# Interface edits in a minibinder against a Bacillus HNH nuclease domain-containing protein

The target was an HNH nuclease domain-containing protein from Bacillus.

Target sequence: MNEQWKQFGQSAKRKYYISPQGNVKSISTVTGIERHMKLYLDKDGYHYYTVNNKSYRVNRLVAQAYIPNVYNKPFVNHIDLNRINNNVDNLEWVTHSENMKHSYKHRKLKQLQN

Starting binder sequence: MEEIEALIESLLEGADSLTEEQVEEILRRVIEKVRERVPGAPEEALEELYEDIKEDLRNLPSPISRQDVEYYAKDGIRAFVEAAEAQ

The two are predicted to dock like this:
């Protein structure tokens, strides 16, 4: 599988890219050297990365880059409810209502497993 | 590369987090070791390596953890040495 990359940010000497798998890399505009960036968790457990004092949630980066949003839905949901699984296949644009229905279904399934 | 990674680990021993000044001093010492390991490297390239690692750490939440300094210093140096060996 060929991994694609789309630029989402830059600093003075580096460009930053997001993959459909939720990986972040940078490429130096001076040397061309590639670096793979660690991702960090915010207080709500979402992966993010910061460039030039702007923080980006990785799920939104992936969805904005690789998932058409023809109905302009405001949120990005993790289909399996694993907030660190930012593969494009696990992401969908949702309304607040759709997001709440998905979360409720998951809570019901957990209750049945208990 | 093992010698440089061991130096990084030694310089970070006992720290949980680091100030920007401490990071800069550690990086300067590490870059001197890289200069010795890759004696043909242009000074401009070594300066860019230093600045690349500093940018990695500047993008992180404060305070800068020892673990993150170790990761990005080792990763930056590995990438640099690999690029030099591909010449």
């Amino acid at each position: 599988m060929n991994e694609q990359w789309k630029q989402f940010g830059q600093s003075a000497k580096r460009k930053y890219y997001i993959s459909p798998q939720g990986n972040v890399k940078s490429i130096s505009t001076v040397t061309g050297i590639e670096r793979h960036m660690k991702l960090y968790l915010d207080k709500d457990g979402y992966h993010y990365y910061t460039v030039n004092n702007k923080s980006y949630r990785v799920n939104r980066l992936v969805a904005q880059a690789y998932i058409p949003n023809v109905y302009n839905k405001p949120f990005v949901n993790h289909i399996d409810l694993n907030r660190i699984n930012n593969n494009v296949d696990n992401l969908e644009w949702v309304t607040h209502s759709e997001n709440m229905k998905h979360s409720y279904k998951h809570r019901k399934l957990k209750q049945l497993q208990n | 590369m093992e010698e440089i990674e061991a130096l990084i680990e030694s310089l970070l021993e006992g720290a949980d987090s680091l100030t920007e000044e401490q990071v800069e001093e550690i990086l300067r010492r590490v870059i001197e070791k890289v200069r010795e390991r890759v004696p043909g490297a242009p000074e401009e390239a070594l300066e860019e390596l230093y600045e690349d690692i500093k940018e990695d750490l500047r993008n992180l939440p404060s305070p800068i953890s020892r673990q993150d300094v170790e990761y990005y210093a080792k990763d930056g140096i590995r990438a640099f040495v690999e690029a030099a060996e591909a010449q």

All structures and effects were computed rather than measured, each effect coming from a comparison of predicted interfaces.

## Binder position 48 and target Lys13 and Val30

With E48S and D68F together, predicted affinity for the target fell far below that of the starting design, which served as the first parent. In that design, Glu48 in binder helix 3 lay against target Lys13 and Val30 and formed a salt bridge with the lysine. Asp68 in binder helix 4 paired with target Lys38 and hydrogen-bonded to target Tyr40. The variant could not be placed reliably on the target. Losing either charge, or adding a bulky ring at position 68, could have been responsible.

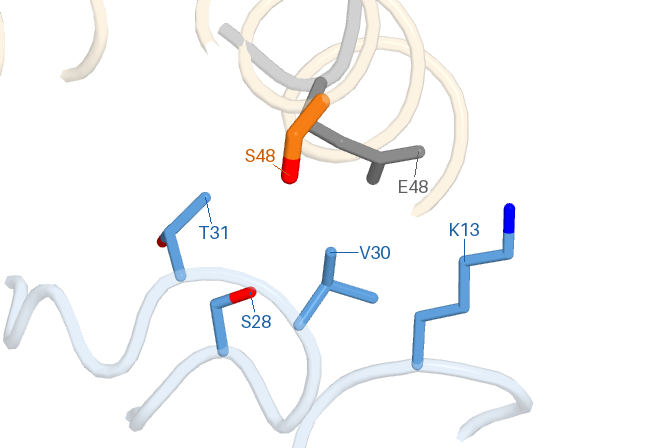
The E48S edit, with the old side chain in gray, the new one in orange, and target Lys13, Ser28, Val30 and Thr31 in blue. Dashes in these pictures mark polar contacts in a single prediction; a bond that most other predictions lack is treated as absent in the text.

Carrying R29K and E48S, the binder formed a modelled interaction that was stronger than the parent's. Position 29, in binder helix 2, made no consistent contact with the target as either arginine or lysine. Ser48 gave up target Lys13 but still rested on Val30. Binder Asp52 and Glu55 each gained a salt bridge to target Arg14, while binder Asp68 and Tyr72 lost some contacts. The smaller serine may have let helix 3 settle against Arg14, although the two edits were not separated. Because E48S was tolerated here, D68F became the likelier cause of the preceding loss. This variant became the parent.

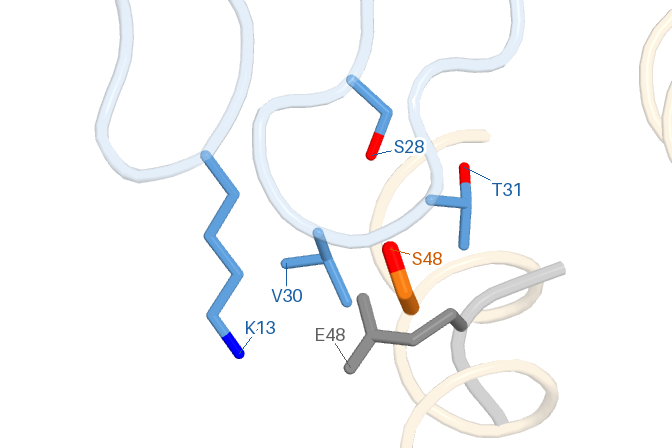
The E48S edit beside target Lys13, Ser28, Val30 and Thr31.

## The surface around target Arg14 and Arg35

The D52E variant showed essentially unchanged binding in the prediction. Binder Asp52 had met target Arg14 through a backbone hydrogen bond, close packing and a salt bridge. Glu52, longer by one methylene, kept the first two, moved its salt bridge to target Arg35 and added a hydrogen bond to target Ser28. Binder Ala79 meanwhile lost contact with Arg35. One arginine partner appeared to be worth about as much as the other, and Asp52 was retained.

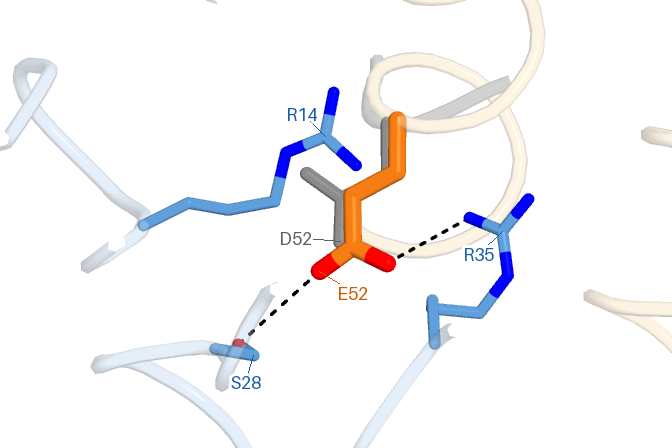
The D52E edit among target Arg14, Ser28 and Arg35.

For the variant with S48E and A79L, computed affinity decreased sharply. In the parent, Ser48 touched target Val30 and the methyl group of Ala79 sat against target Arg35, but the variant yielded no dependable complex. Glutamate at position 48 had been compatible with docking in the starting design, so suspicion fell more on the leucine, which may have crowded Arg35. Neither edit was kept.

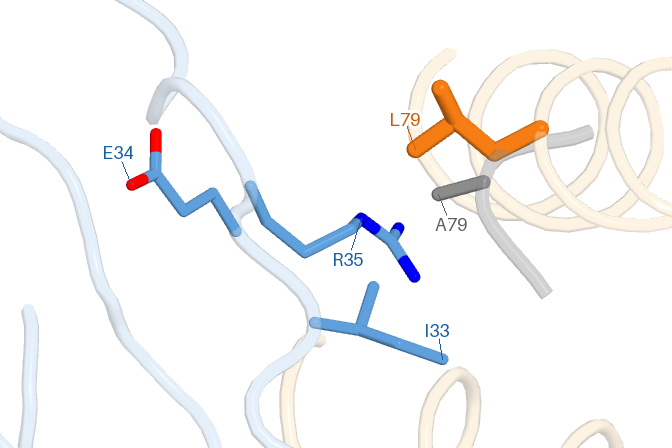
The A79L edit next to target Ile33, Glu34 and Arg35.

When S48M and E55Q were introduced, affinity was predicted to decrease. Binder Met48 reached target Thr31 as well as Val30. Binder Glu55 had hydrogen-bonded to target Ser11 and Tyr16 and paired with Arg14, whereas Gln55 held no lasting contact. Binder Asn59 also let go of target Thr50, and new contacts from binder Tyr71 and Tyr72 did not compensate. Glutamine has glutamate's length without its charge, which suggested that the charge helped hold this polar cluster together, though the methionine may have contributed. The parent was kept.

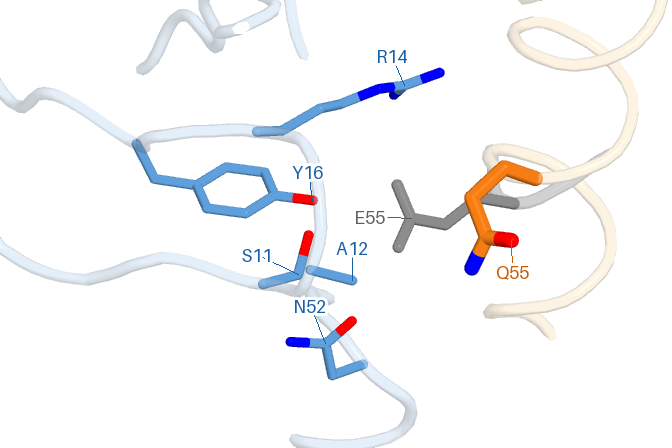
The E55Q edit with target Ser11, Arg14, Tyr16 and Asn52.

Bearing D52E and D68N, the binder formed a predicted interaction that roughly matched the parent's. Glu52 again lost the salt bridge to target Arg14 and gained a hydrogen bond to target Ser28, this time without pairing with Arg35. Neutral Asn68 gave up the salt bridge to target Lys38 and only grazed Tyr40. The charge at binder position 68 therefore seemed dispensable, at least in this combination, but the edits were not carried forward.

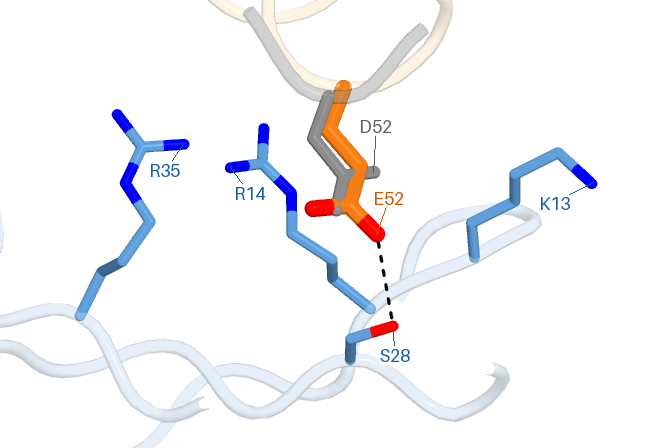
The D52E edit with target Lys13, Arg14, Ser28 and Arg35.

The variant combining D56E and A83N showed greatly reduced binding in the model. Binder Asp56 had bridged target Arg14 and Arg35, and binder Ala83 had rested on target Ile33. No trustworthy arrangement emerged after the edits. A longer acid may have fitted poorly between the two arginines, or a polar amide may have been a poor neighbour for isoleucine. The two explanations could not be distinguished, and both edits were dropped.

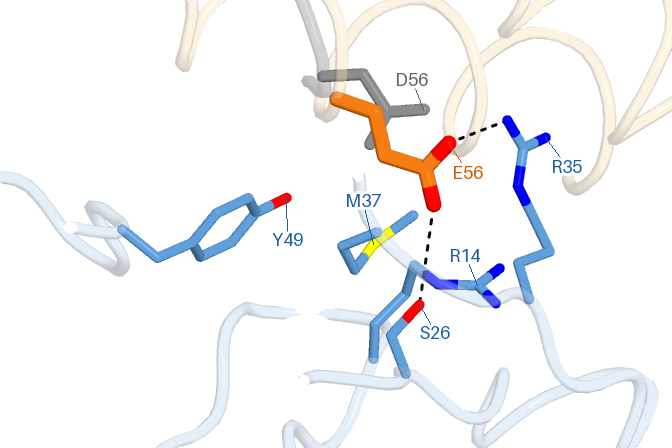
The D56E edit near target Arg14, Arg35, Met37 and Tyr49.

The expected affinity of the variant with S48Q and E55D decreased, leaving the parent in place. Binder Gln48 spread across target Lys13, Val30 and Thr31. Binder Asp55 kept its negative charge, but lost the hydrogen bonds to target Ser11 and Tyr16 and made only glancing contact with Arg14. Together with E55Q, this suggested that position 55 needed both charge and reach. Both variants also enlarged residue 48, however, so a penalty there remained possible.

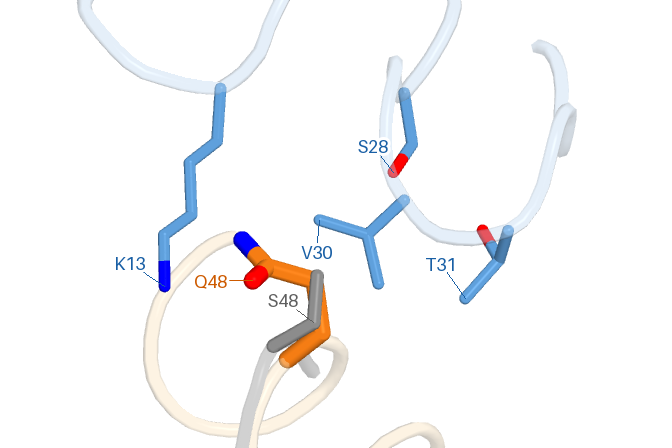
The S48Q edit beside target Lys13, Ser28, Val30 and Thr31.

## Binder helix 4 and its neighbours

With N59T and A79F, affinity for the target was predicted to drop steeply. In the parent, Asn59 lay against target Thr50 and hydrogen-bonded to its backbone, while Ala79 touched target Arg35. The variant's position on the target was too uncertain to assign contacts. The shorter, branched threonine might have missed the backbone, and phenylalanine might have crowded Arg35. The latter reading agreed with the A79L variant, although neither isolated position 79. The parent was unchanged.

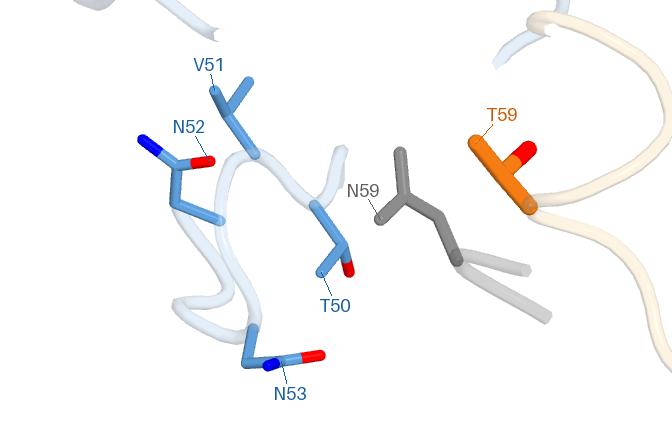
The N59T edit alongside target Thr50, Val51, Asn52 and Asn53.

Carrying D68Y and Y72F, the binder formed a far weaker computed interaction than the parent, with no well-defined binding mode. Binder Asp68 had paired with target Lys38, and binder Tyr72 had both leaned on and hydrogen-bonded to target Tyr40. Phenylalanine lacks the hydroxyl of tyrosine, so that bond was plausibly forfeited. The ring at position 68 also recalled D68F and contrasted with the tolerated D68N, pointing to bulk as a possible problem. Both edits were discarded.

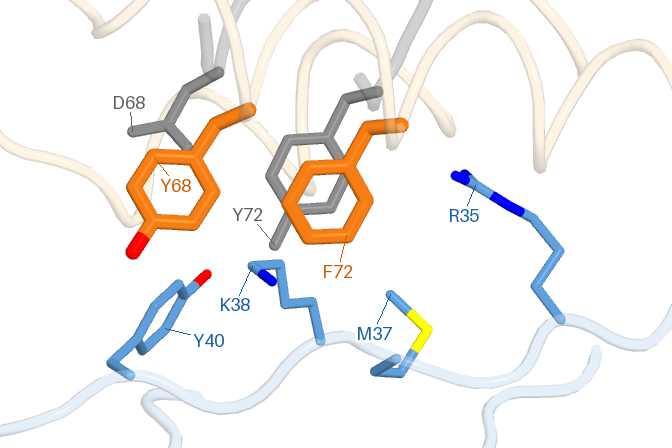
The Y72F and D68Y edits with target Arg35, Met37, Lys38 and Tyr40.

The Y72N variant showed improved predicted binding and became the parent. Binder Asn72 kept a hydrogen bond to target Tyr40 while giving up the packing that tyrosine had supplied. The aromatic ring was thus unnecessary, and a compact amide may have provided the polar contact with less crowding. No new contact appeared that would account directly for the gain.

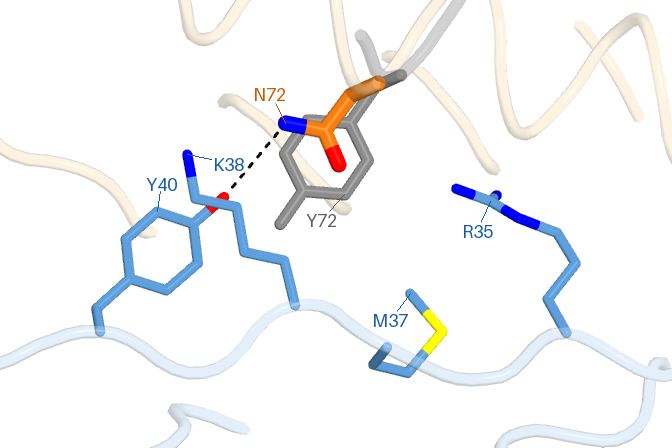
The Y72N edit with target Arg35, Met37, Lys38 and Tyr40.

## Binder helix 3 and the adjoining loop

The L60A variant's modelled affinity increased. Residue 60, in the loop between binder helices 3 and 4, touched target Tyr40 as either leucine or alanine. With alanine, neighbouring Pro61 also reached Tyr40, and binder Asn59 gained packing and a hydrogen bond with target Tyr49. Trimming the side chain probably allowed the loop to approach the two tyrosines more closely. L60A was carried into the new parent.

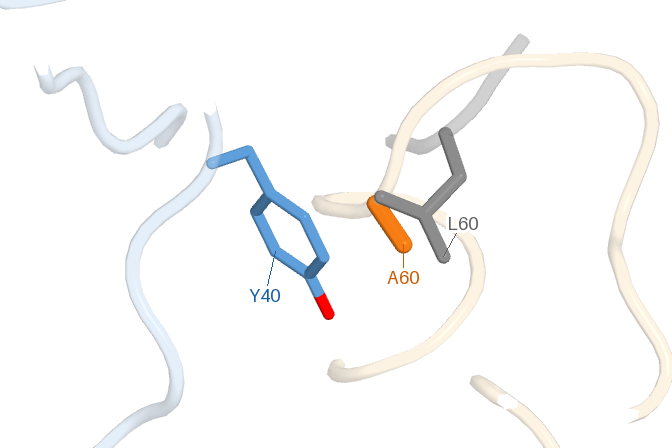
The L60A edit beside target Tyr40.

In the case of D52K, affinity was predicted to decrease greatly, and no reliable complex was obtained. Binder Asp52 had been packed against target Arg14 and held by a salt bridge and a backbone hydrogen bond. Lysine brought a positive charge to a site near both Arg14 and Arg35 of the target. Since the longer but still acidic glutamate had been tolerated, repulsion was the most plausible explanation. Asp52 stayed.

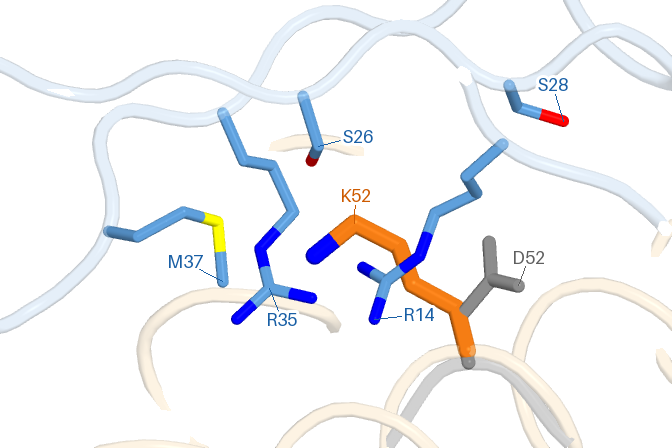
The D52K variant laid onto the parent's pose, with target Arg14, Ser28 and Arg35 among the residues drawn.

With A60M, the binder's predicted interaction was far weaker than the parent's. Ala60 had fitted against target Tyr40, whereas the methionine variant found no convincing placement. A long side chain may have undone the close approach of the loop. Leucine had still allowed docking, so size alone did not explain the scale of the loss. Alanine was retained.

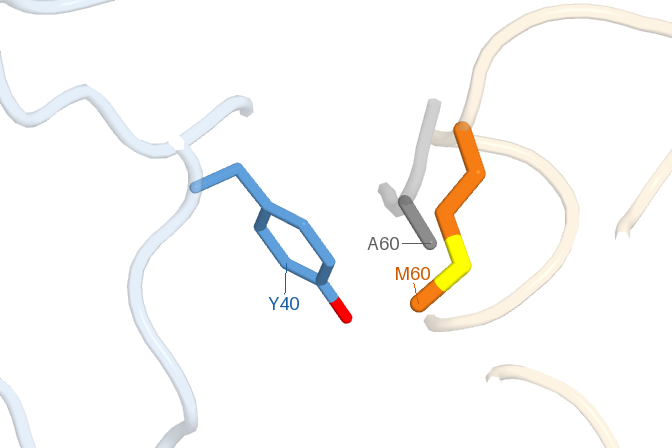
The A60M edit beside target Tyr40.

The variant with E55W and P61F showed much poorer computed binding, and its contacts could not be established. Binder Glu55 had engaged target Ser11, Arg14 and Tyr16, and binder Pro61 had rested on target Tyr40. Tryptophan put a large, uncharged ring in a polar site, while replacing proline probably loosened the loop as well as adding bulk. Either edit could have been sufficient, and neither was kept.

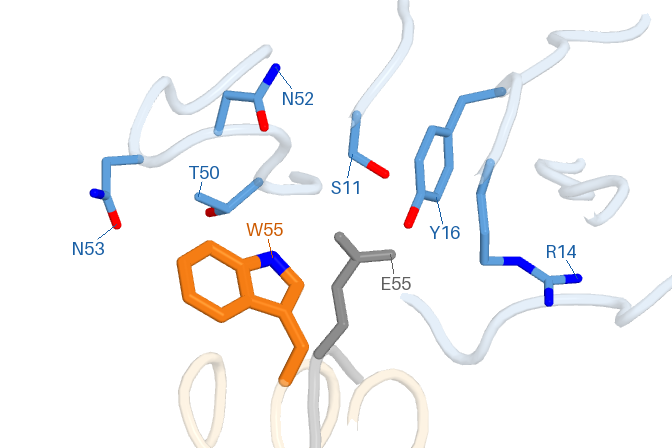
The E55W edit among target Ser11, Arg14, Tyr16 and Thr50.

The N59Q variant's predicted affinity decreased. Binder Asn59 had hydrogen-bonded to target Tyr16, Tyr49 and the backbone of Thr50, and had packed against the latter two residues. Gln59 preserved only the bond to Tyr49 and the packing with Thr50, and binder Asp68 lost its contact with target Tyr40. The extra methylene apparently moved the amide away from a position where it could serve several partners. Asn59 was kept.

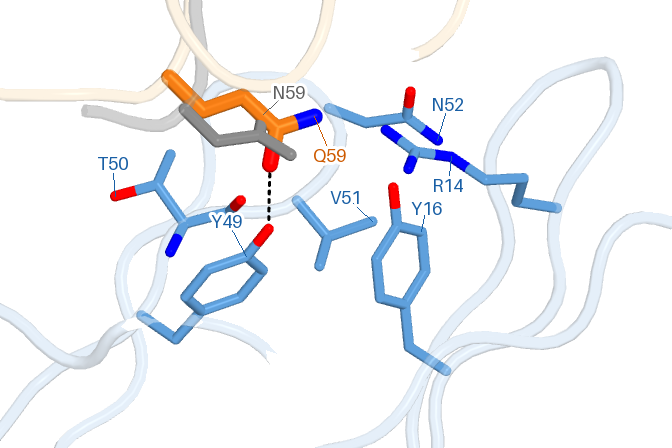
The N59Q edit among target Tyr16, Tyr49, Thr50 and their neighbours.

## The interface as a whole

The best design carried R29K, E48S, L60A and Y72N. It was predicted to bind far better than the starting design, and its interface was modelled with confidence.

Final binder sequence: MEEIEALIESLLEGADSLTEEQVEEILRKVIEKVRERVPGAPEEALESLYEDIKEDLRNAPSPISRQDVEYNAKDGIRAFVEAAEAQ

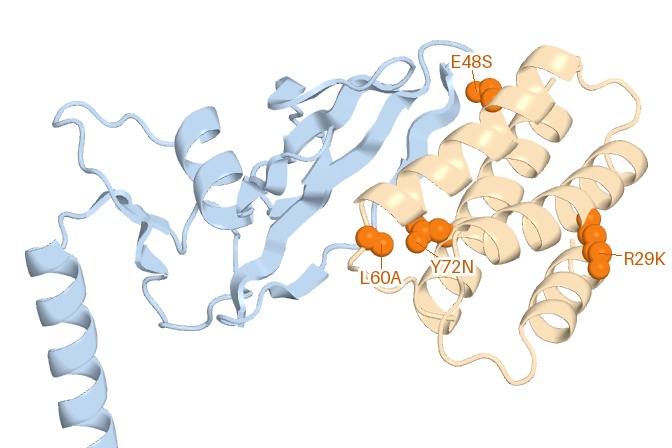
The final complex, with the target in pale blue, the binder in pale orange and the side chains that differ from the start as orange spheres.

The predictions favored an acidic binder face opposite target Arg14 and Arg35, supplied by Asp52, Glu55, Asp56 and Asp75. Position 52 accepted either acid but not lysine. Glutamate appeared to suit position 55, where it also reached target Ser11 and Tyr16, although positions 55 and 56 were changed only in paired edits and Asp75 was never varied. Short amides were preferred at binder position 59, facing target Tyr16, Tyr49 and Thr50, and at position 72, facing target Tyr40.

Around these polar contacts, the predictions favored small side chains. The evidence was clearest for binder Ala60 against target Tyr40, and rested on paired edits for Ser48 against target Val30, Ala79 against target Arg35 and Ala83 against target Ile33. The changes to avoid were a positive charge at binder position 52, a longer amide at 59 and a long side chain at 60, along with, less certainly, loss of charge or reach at 55 and added bulk at 68 or 79.